The target is the transcriptional regulator NrdR from unclassified Methanomassiliicoccales, possibly a single domain of it.

Target sequence: MAYNKKFQSRSDKYKPTSNDTTRVPMLNLRRINEFKYDIREALDSKQMDPAVKQTLIASVIAKASRQSIVEAKQYVRESQANGMVTKEVSDSICYLLDRYTKFQSQMV

Starting minibinder: QNYLLKFKLSSLSESGLMKLIKKLMKEKYKGFGLPESDVEFDEEYFAEDLEFARQHIINLIEFIERMRKKQQ

Modelled complex:
């Protein structure tokens, strides 16, 4: 328990992240195969029409990798509201999206 | 009858298959009241295995037919 916290000058050692409006939560593509495996496992344990399942996965990947994790979650919640997926499926996908999120700076 | 559809699908190019998937997804979502502008999918997800893509098309057609029957 070493402490010199009165000497810790805040002015020269703080990590500023004040420009978080330039960071976009995106699907971590380095883990895309792991994500595909997990989302398939989550959906295979449900009684889902195969067309609904694969459409959902492909669209979630597209939105999370091209737009943002936020847009992908919105799509999933809209699908839930329209009766395409259950709340349990929606919650599972949103959890997986959070787990595989990588924050990226906006590309110039 | 299903084998005739599979034969027709085997003659389509990769881009032809992706266009057909997009068309069928639009029909599926239109029936549920979702905006067509939200039809976006990762083409690579299906393009890694074109037989998987063809099977997805068959599944979409069957789903649309089942939904029409339930509305009667």
């Amino acid at each position: 328990m070493a402490y010199n916290k009165k000497f810790q000058s805040r002015s020269d050692k703080y990590k500023p992240t004040s420009n978080d409006t330039t960071r976009v939560p995106m699907l971590n593509l380095r883990r895309i195969n792991e994500f595909k495996y997990d989302i398939r496992e989550a959906l295979d344990s449900k009684q889902m029409d195969p067309a609904v399942k694969q459409t959902l996965i492909a669209s979630v990947i597209a939105k999370a990798s091209r737009q943002s994790i936020v847009e992908a979650k919105q799509y999933v919640r809209e699908s839930q509201a329209n009766g395409m997926v259950t709340k349990e499926v929606s919650d599972s996908i949103c959890y997986l999206l959070d787990r595989y999120t990588k924050f990226q700076s906006q590309m110039v | 009858q299903n084998y005739l559809l599979k034969f027709k699908l085997s003659s389509l190019s990769e881009s032809g298959l992706m266009k057909l998937i997009k068309k069928l997804m639009k029909e599926k979502y239109k029936g549920f009241g979702l905006p067509e502008s939200d039809v976006e999918f990762d083409e690579e997800y299906f393009a890694e295995d074109l037989e998987f893509a063809r099977q997805h098309i068959i599944n979409l057609i069957e789903f649309i037919e089942r939904m029409r029957k339930k509305q009667q």

All structures and outcomes here come from a prediction model, not from measurement, and real binding may differ.

What does D42->G, in a loop of the binder, do to the starting design? Predicted affinity falls sharply. D42 makes a backbone-to-backbone hydrogen bond with the target's A58, packs against I61 and A62, and forms a salt bridge with R66. Glycine only grazes this patch. The binder's nearby E40 also loses its hold on the target's S59, A62 and R66, and new packing by binder L34 does not compensate. Removing the side chain probably both costs a charge pair and loosens the loop. The starting design remains the reference, the best design so far, on which each new candidate is built.

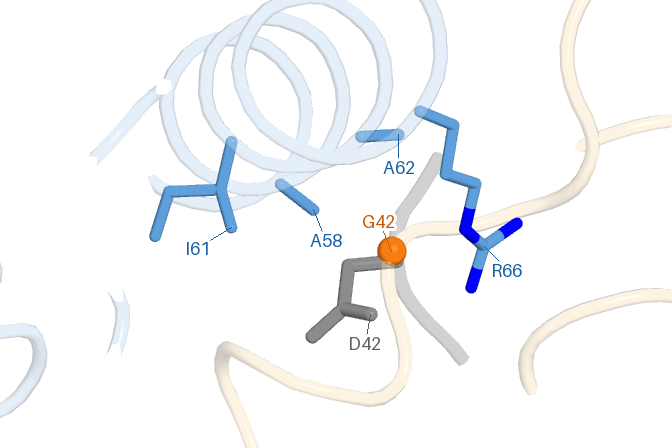
D42->G beside target A58, I61, A62 and R66, with the old side chain in gray, the new one in orange and target residues in blue. Only one of the repeated predictions is pictured each time, with dashes for its possible hydrogen bonds; a bond that most other predictions lack is treated as absent in the text.

How does F41->I, one position earlier in the binder's loop, compare? It scores far below the reference. F41 lies against the target's A58, whereas isoleucine finds no lasting contact. The binder shifts on the target, and its Y45 stops packing against target K36 and R40. Both side chains are hydrophobic, so shape is the likely issue: a flat ring can cover a small alanine in a way that a shorter, branched side chain may not.

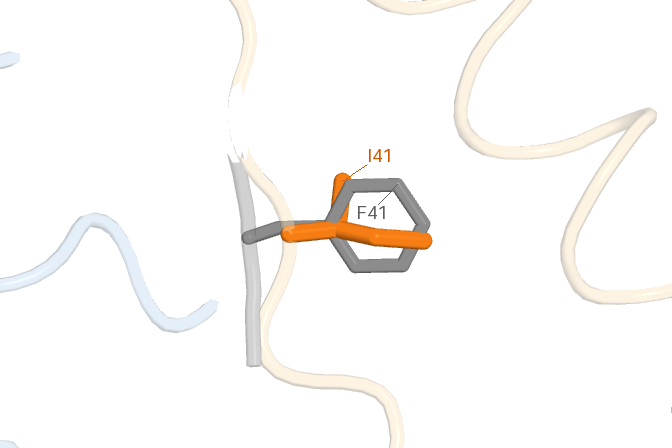
F41->I, with the old binder laid onto the new pose and no target residue near enough to draw.

What follows from E48->Y in the binder's third helix? The change is predicted to weaken binding greatly. E48 forms a salt bridge with the target's K36, and with tyrosine the model cannot place the binder with confidence. Either the lost charge or the added bulk could be responsible, and this candidate alone cannot separate them.

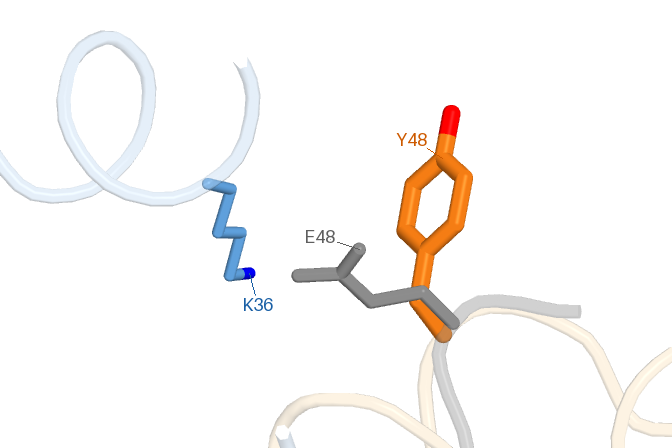
E48->Y near target K36, with the variant laid onto the earlier design's pose.

What is the effect of D38->N in the binder's loop? Predicted affinity rises. D38 puts a negative charge near the target's E78, which is also negative. Asparagine has nearly the same shape but is neutral, and it makes only a glancing contact with target K63. With so little new contact, the gain probably comes from relieving repulsion. This candidate becomes the reference, and N38 is carried forward.

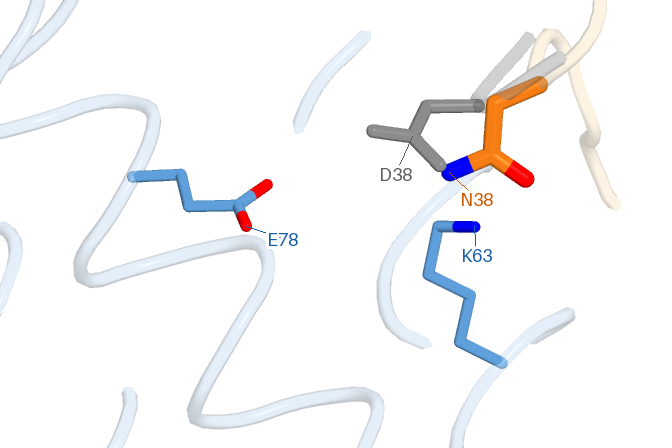
D38->N with target K63 and E78.

How does the design respond to H56->Q in its fourth helix? Predicted affinity is much lower. H56 packs against the target's A51 and Q54, and the glutamine version has no reliable placement. Glutamine keeps a capacity for hydrogen bonding but replaces a rigid ring with a flexible chain, which suggests that the compact, flat shape of histidine is what suits this spot.

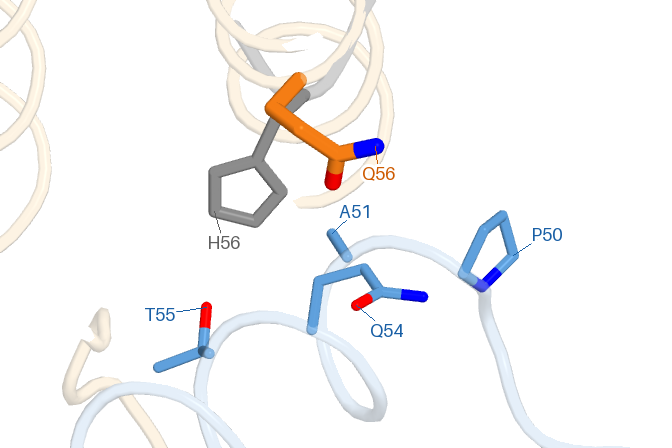
H56->Q near target P50, A51, Q54 and T55, with the variant laid onto the earlier design's pose.

Where does L34->E, in the loop after the binder's second helix, leave the design? It scores far below the reference. L34 rests on the target's M84, a pairing of nonpolar side chains. With glutamate, the model settles on no convincing complex. A carboxylate is costly to pull out of water, and a methionine would offer little in return.

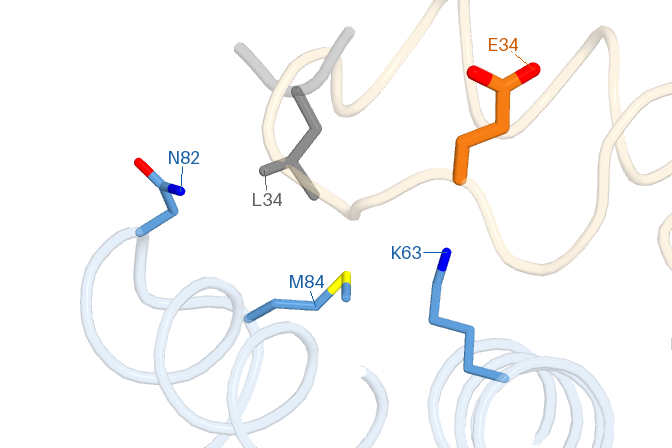
L34->E near target K63, N82 and M84, with the variant laid onto the earlier design's pose.

And what of the opposite charge at the same binder position, L34->R? Predicted affinity again decreases steeply. Arginine replaces the leucine that packs on target M84, and the binder's placement is once more uncertain. Since both signs of charge give the same result, the position probably needs nonpolar character, either for the interface or for the shape of the loop.

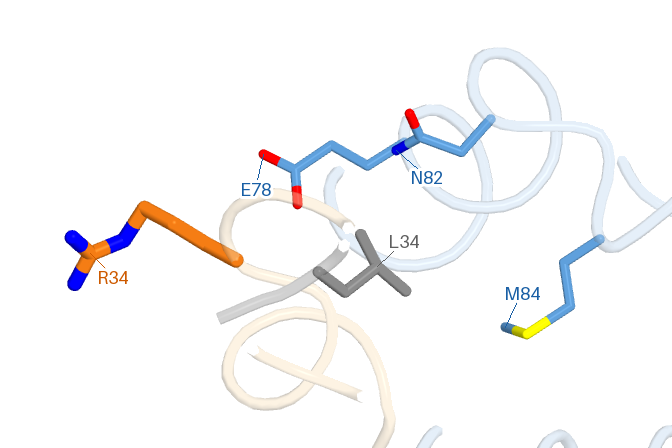
L34->R near target E78, N82 and M84, with the variant laid onto the earlier design's pose.

What happens with D42->N in the binder's loop? Predicted affinity falls a long way. Asparagine could in principle keep aspartate's backbone bond to target A58 and its packing on I61 and A62, but it cannot form the salt bridge to R66, and no confident arrangement emerges. Together with the glycine result, this points to the negative charge as important. The same swap helps at binder position 38, where the neighboring target residue is an acid.

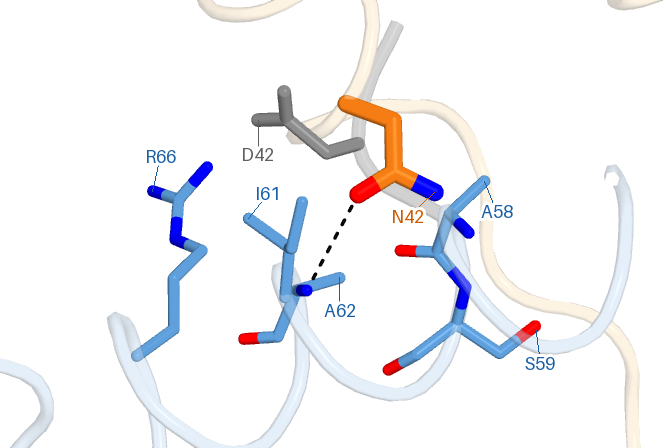
D42->N with target A58, S59, I61, A62 and R66.

What does K28->M do in the binder's second helix? It is predicted to strengthen binding. K28 packs only against the target's V52, while methionine reaches A51, V52 and T55. Further along the binder, the backbones of F32 and G33 gain hydrogen bonds to target N82, and L34 gains packing on E78. A flexible, uncharged side chain plausibly suits this largely nonpolar patch better than lysine and lets the following loop settle. The reference now carries both N38 and M28.

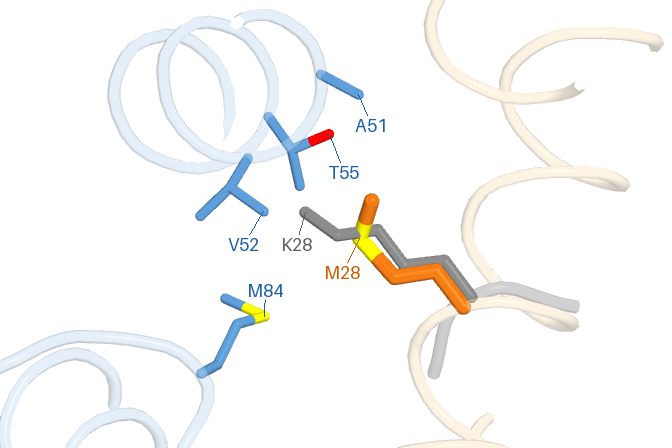
K28->M with target A51, V52, T55 and M84.

How does E48->Q fare in the binder's third helix? Predicted affinity is essentially unchanged. In the current reference, E48 only brushes the target's K36, and glutamine makes no persistent contact. The charge is therefore dispensable here. That hints that bulk was the trouble with tyrosine, although tyrosine was tried on the starting design, where the salt bridge was present. The reference keeps E48.

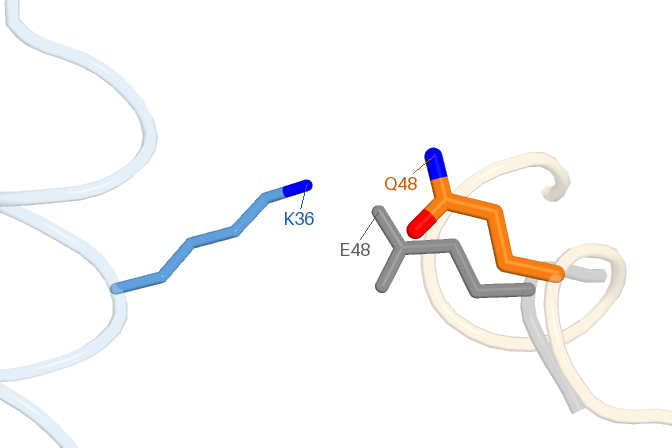
E48->Q with target K36.

What comes of E40->L in the binder's loop? The candidate scores about level with the reference. E40 forms a salt bridge with the target's K63, hydrogen bonds to Q67, packs on A62 and bonds through the backbone to S59. Leucine replaces these with packing against A62, K63 and Q67, while binder Y29 gains a hydrogen bond to S59 and packing on T55 and M84. The new contacts seem to balance the lost polar ones, and the change is not kept.

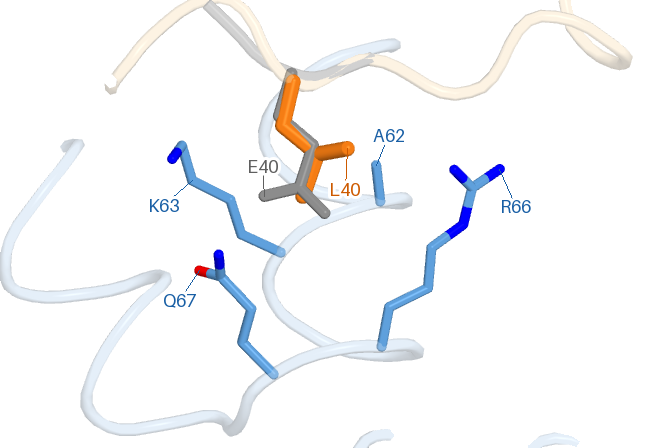
E40->L with target A62, K63, R66 and Q67.

What is the result of Y45->P in the binder's third helix? Predicted affinity holds about steady. Y45 packs against target K36, R40, Q54, I57 and A58 and hydrogen bonds to R40 and Q54, whereas proline scarcely reaches Q54. Binder N38 and E40 also lose polar contacts, while Y29 and L34 gain packing on target M84 and Y29 bonds to S59. Those gains do not obviously explain why so large a loss is tolerated. The reference keeps Y45, but a residue rich in contacts need not be essential.

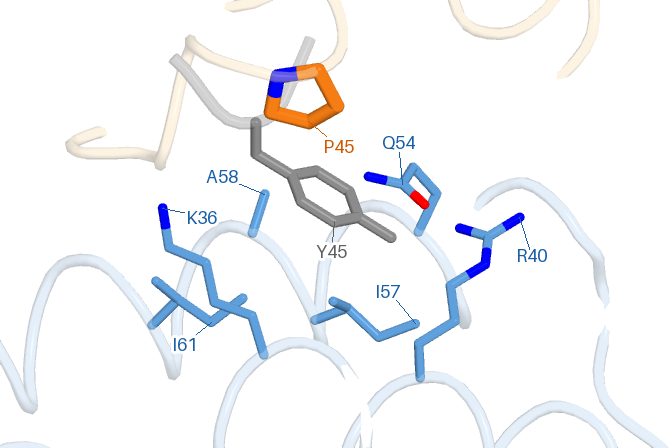
Y45->P with target K36, R40, Q54, I57, A58 and I61.

How does Y29->F, in the binder's second helix, affect the prediction? Predicted affinity stays about the same. Y29 both packs against and hydrogen bonds to the target's Y75. Phenylalanine lacks the hydroxyl and keeps only the packing. The hydrogen bond appears to add little, perhaps because water can satisfy the same groups. The reference is unchanged.

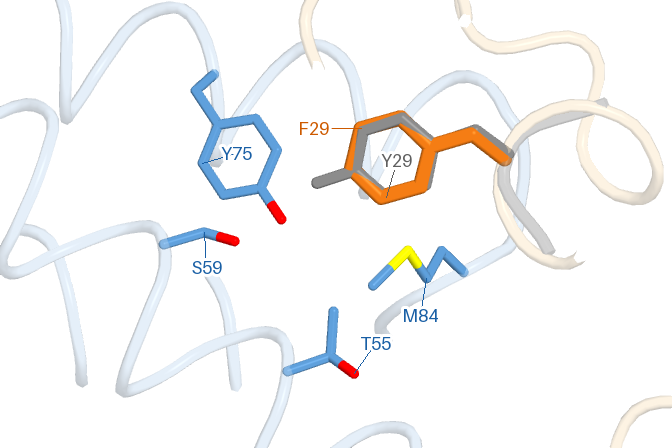
Y29->F with target T55, S59, Y75 and M84.

What about M25->E, a turn earlier on that binder helix? It is predicted to leave binding much as it is. M25 packs on the target's T55, and glutamate keeps that contact while adding a hydrogen bond. Binder Y29 and N38 pick up packing, and F63 loses its contact with target A51. Threonine has both a methyl and a hydroxyl, which may be why it accepts either partner. M25 stays.

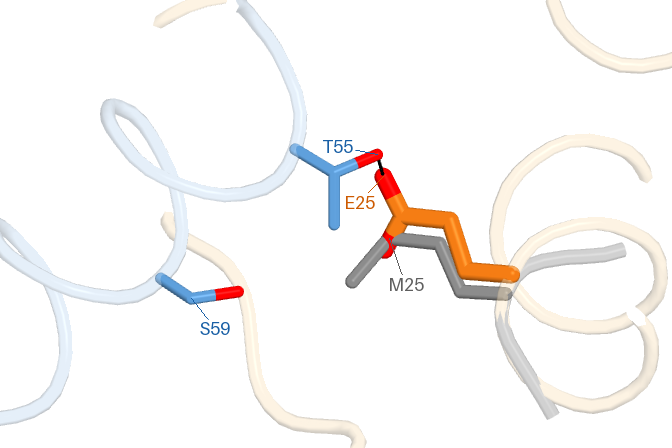
M25->E with target T55 and S59.

What does E40->R bring to the binder's loop? Predicted affinity decreases. Arginine retains the backbone bond to target S59 but gives up glutamate's contacts with A62, K63 and Q67, and it sets a positive charge near R66. The binder's N38, Y45 and H56 lose contacts too. Because neutral leucine is tolerated here, repulsion from this basic patch is a likelier cause than the missing salt bridge alone.

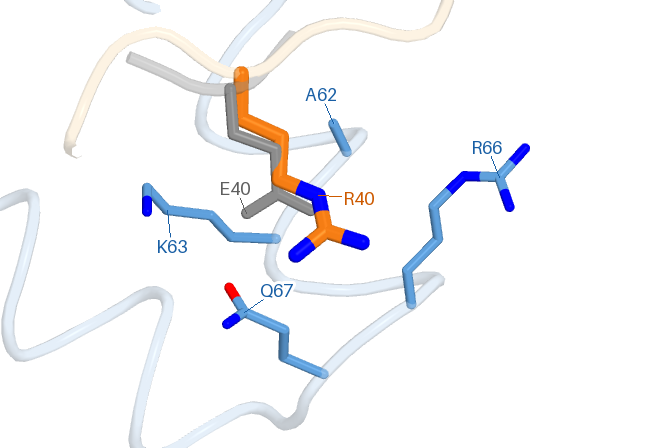
E40->R with target A62, K63, R66 and Q67.

How does L34->M in the binder's loop compare with the reference? The two score about the same. L34 now packs against target E78 and N82, and methionine instead lies against Y75, S79 and N82. Binder M28 trades target A51 and V52 for M84, Y29 gains packing, and F32 loses its backbone bond to N82. Contacts are rearranged without a net benefit, so L34 stays. Set beside glutamate and arginine, this supports a preference for a nonpolar side chain.

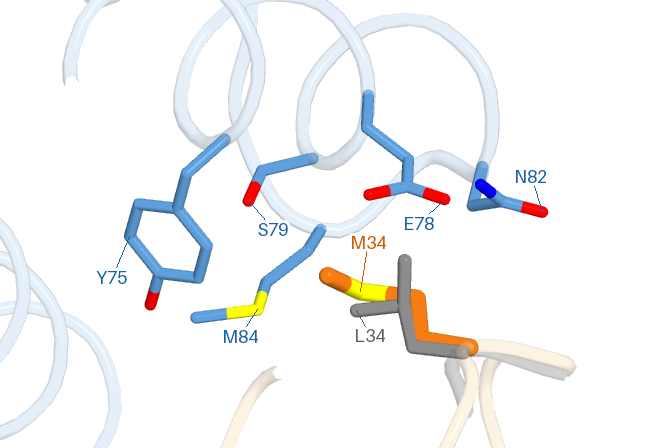
L34->M with target Y75, E78, S79, N82 and M84.

What happens when the binder's third helix takes E48->G? Predicted affinity hardly moves. The faint contact with target K36 disappears and nothing replaces it. As with glutamine, this suggests that the side chain contributes little in this design, and that tyrosine introduced a problem of its own. The change is not adopted.

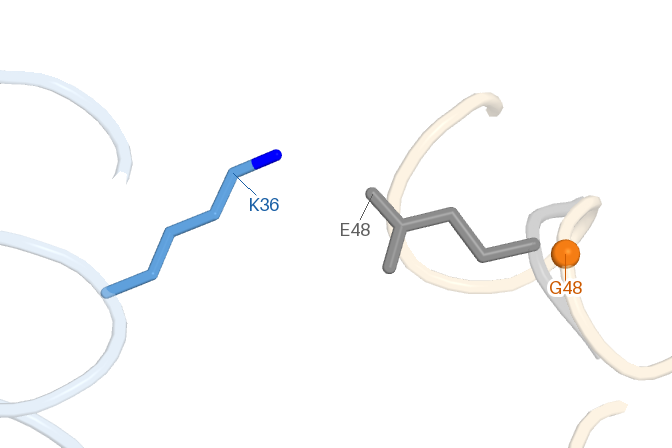
E48->G with target K36.

Does F63->Y, in the binder's fourth helix, alter the prediction? Predicted affinity is about equal to that of the reference. Both rings pack against the target's D49, A51 and V52, and binder L34 gains a contact with M84. The added hydroxyl makes no hydrogen bond to the target, so the shared ring probably does the work. F63 is retained.

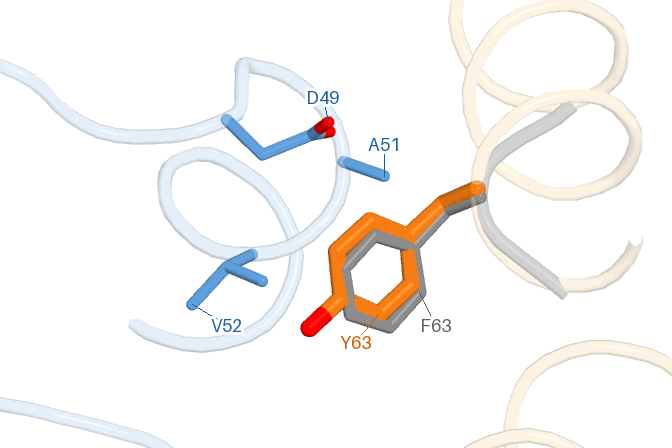
F63->Y with target D49, A51 and V52.

What is the effect of R66->W near the end of that binder helix? The candidate scores on a par with the reference. The binder's R66 forms a salt bridge with target D49, while tryptophan holds no stable contact, and binder Y45 loses its packing on Q54. A charge pair at the edge of an interface competes with water, which may explain why losing it costs so little. The reference keeps R66.

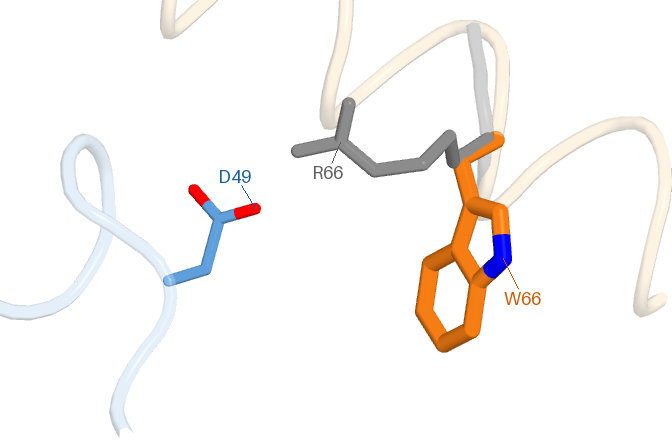
R66->W with target D49.

The best design overall carries D38->N and K28->M. Its predicted affinity is much higher than that of the starting design, and its interface is modelled with confidence.

Final sequence: QNYLLKFKLSSLSESGLMKLIKKLMKEMYKGFGLPESNVEFDEEYFAEDLEFARQHIINLIEFIERMRKKQQ

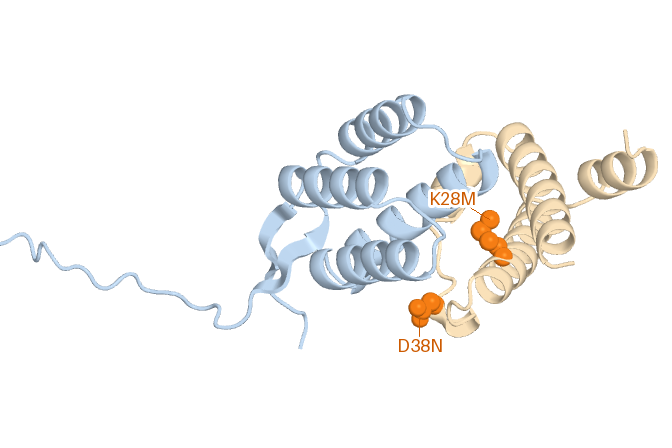
The whole final complex, with the target in pale blue, the binder in pale orange and the side chains that differ from the start as orange spheres.

Against this target, the predictions favor a binder that covers the helix running from P50 to Q67 with well-fitted side chains and respects the charges around it. The most sensitive binder positions call for an aspartate at 42 facing target R66, a phenylalanine at 41 over A58, a histidine at 56 against A51 and Q54, and a nonpolar residue such as leucine or methionine at 34. Predicted affinity is higher with methionine at 28, on the target's A51, V52 and T55, and with neutral asparagine at 38, which in the final model hydrogen bonds to target E78.

There is more latitude elsewhere on the binder. Positions 29 and 63 accept either phenylalanine or tyrosine, 40 accepts glutamate or leucine, and 25, 45 and 66 each tolerate a very different residue in the one change tried. The predictions argue against a charge of either sign at 34, an acid at 38, a positive charge at 40, a bulky ring at the otherwise forgiving 48, and giving up the rings at 41 and 56 or the carboxylate at 42.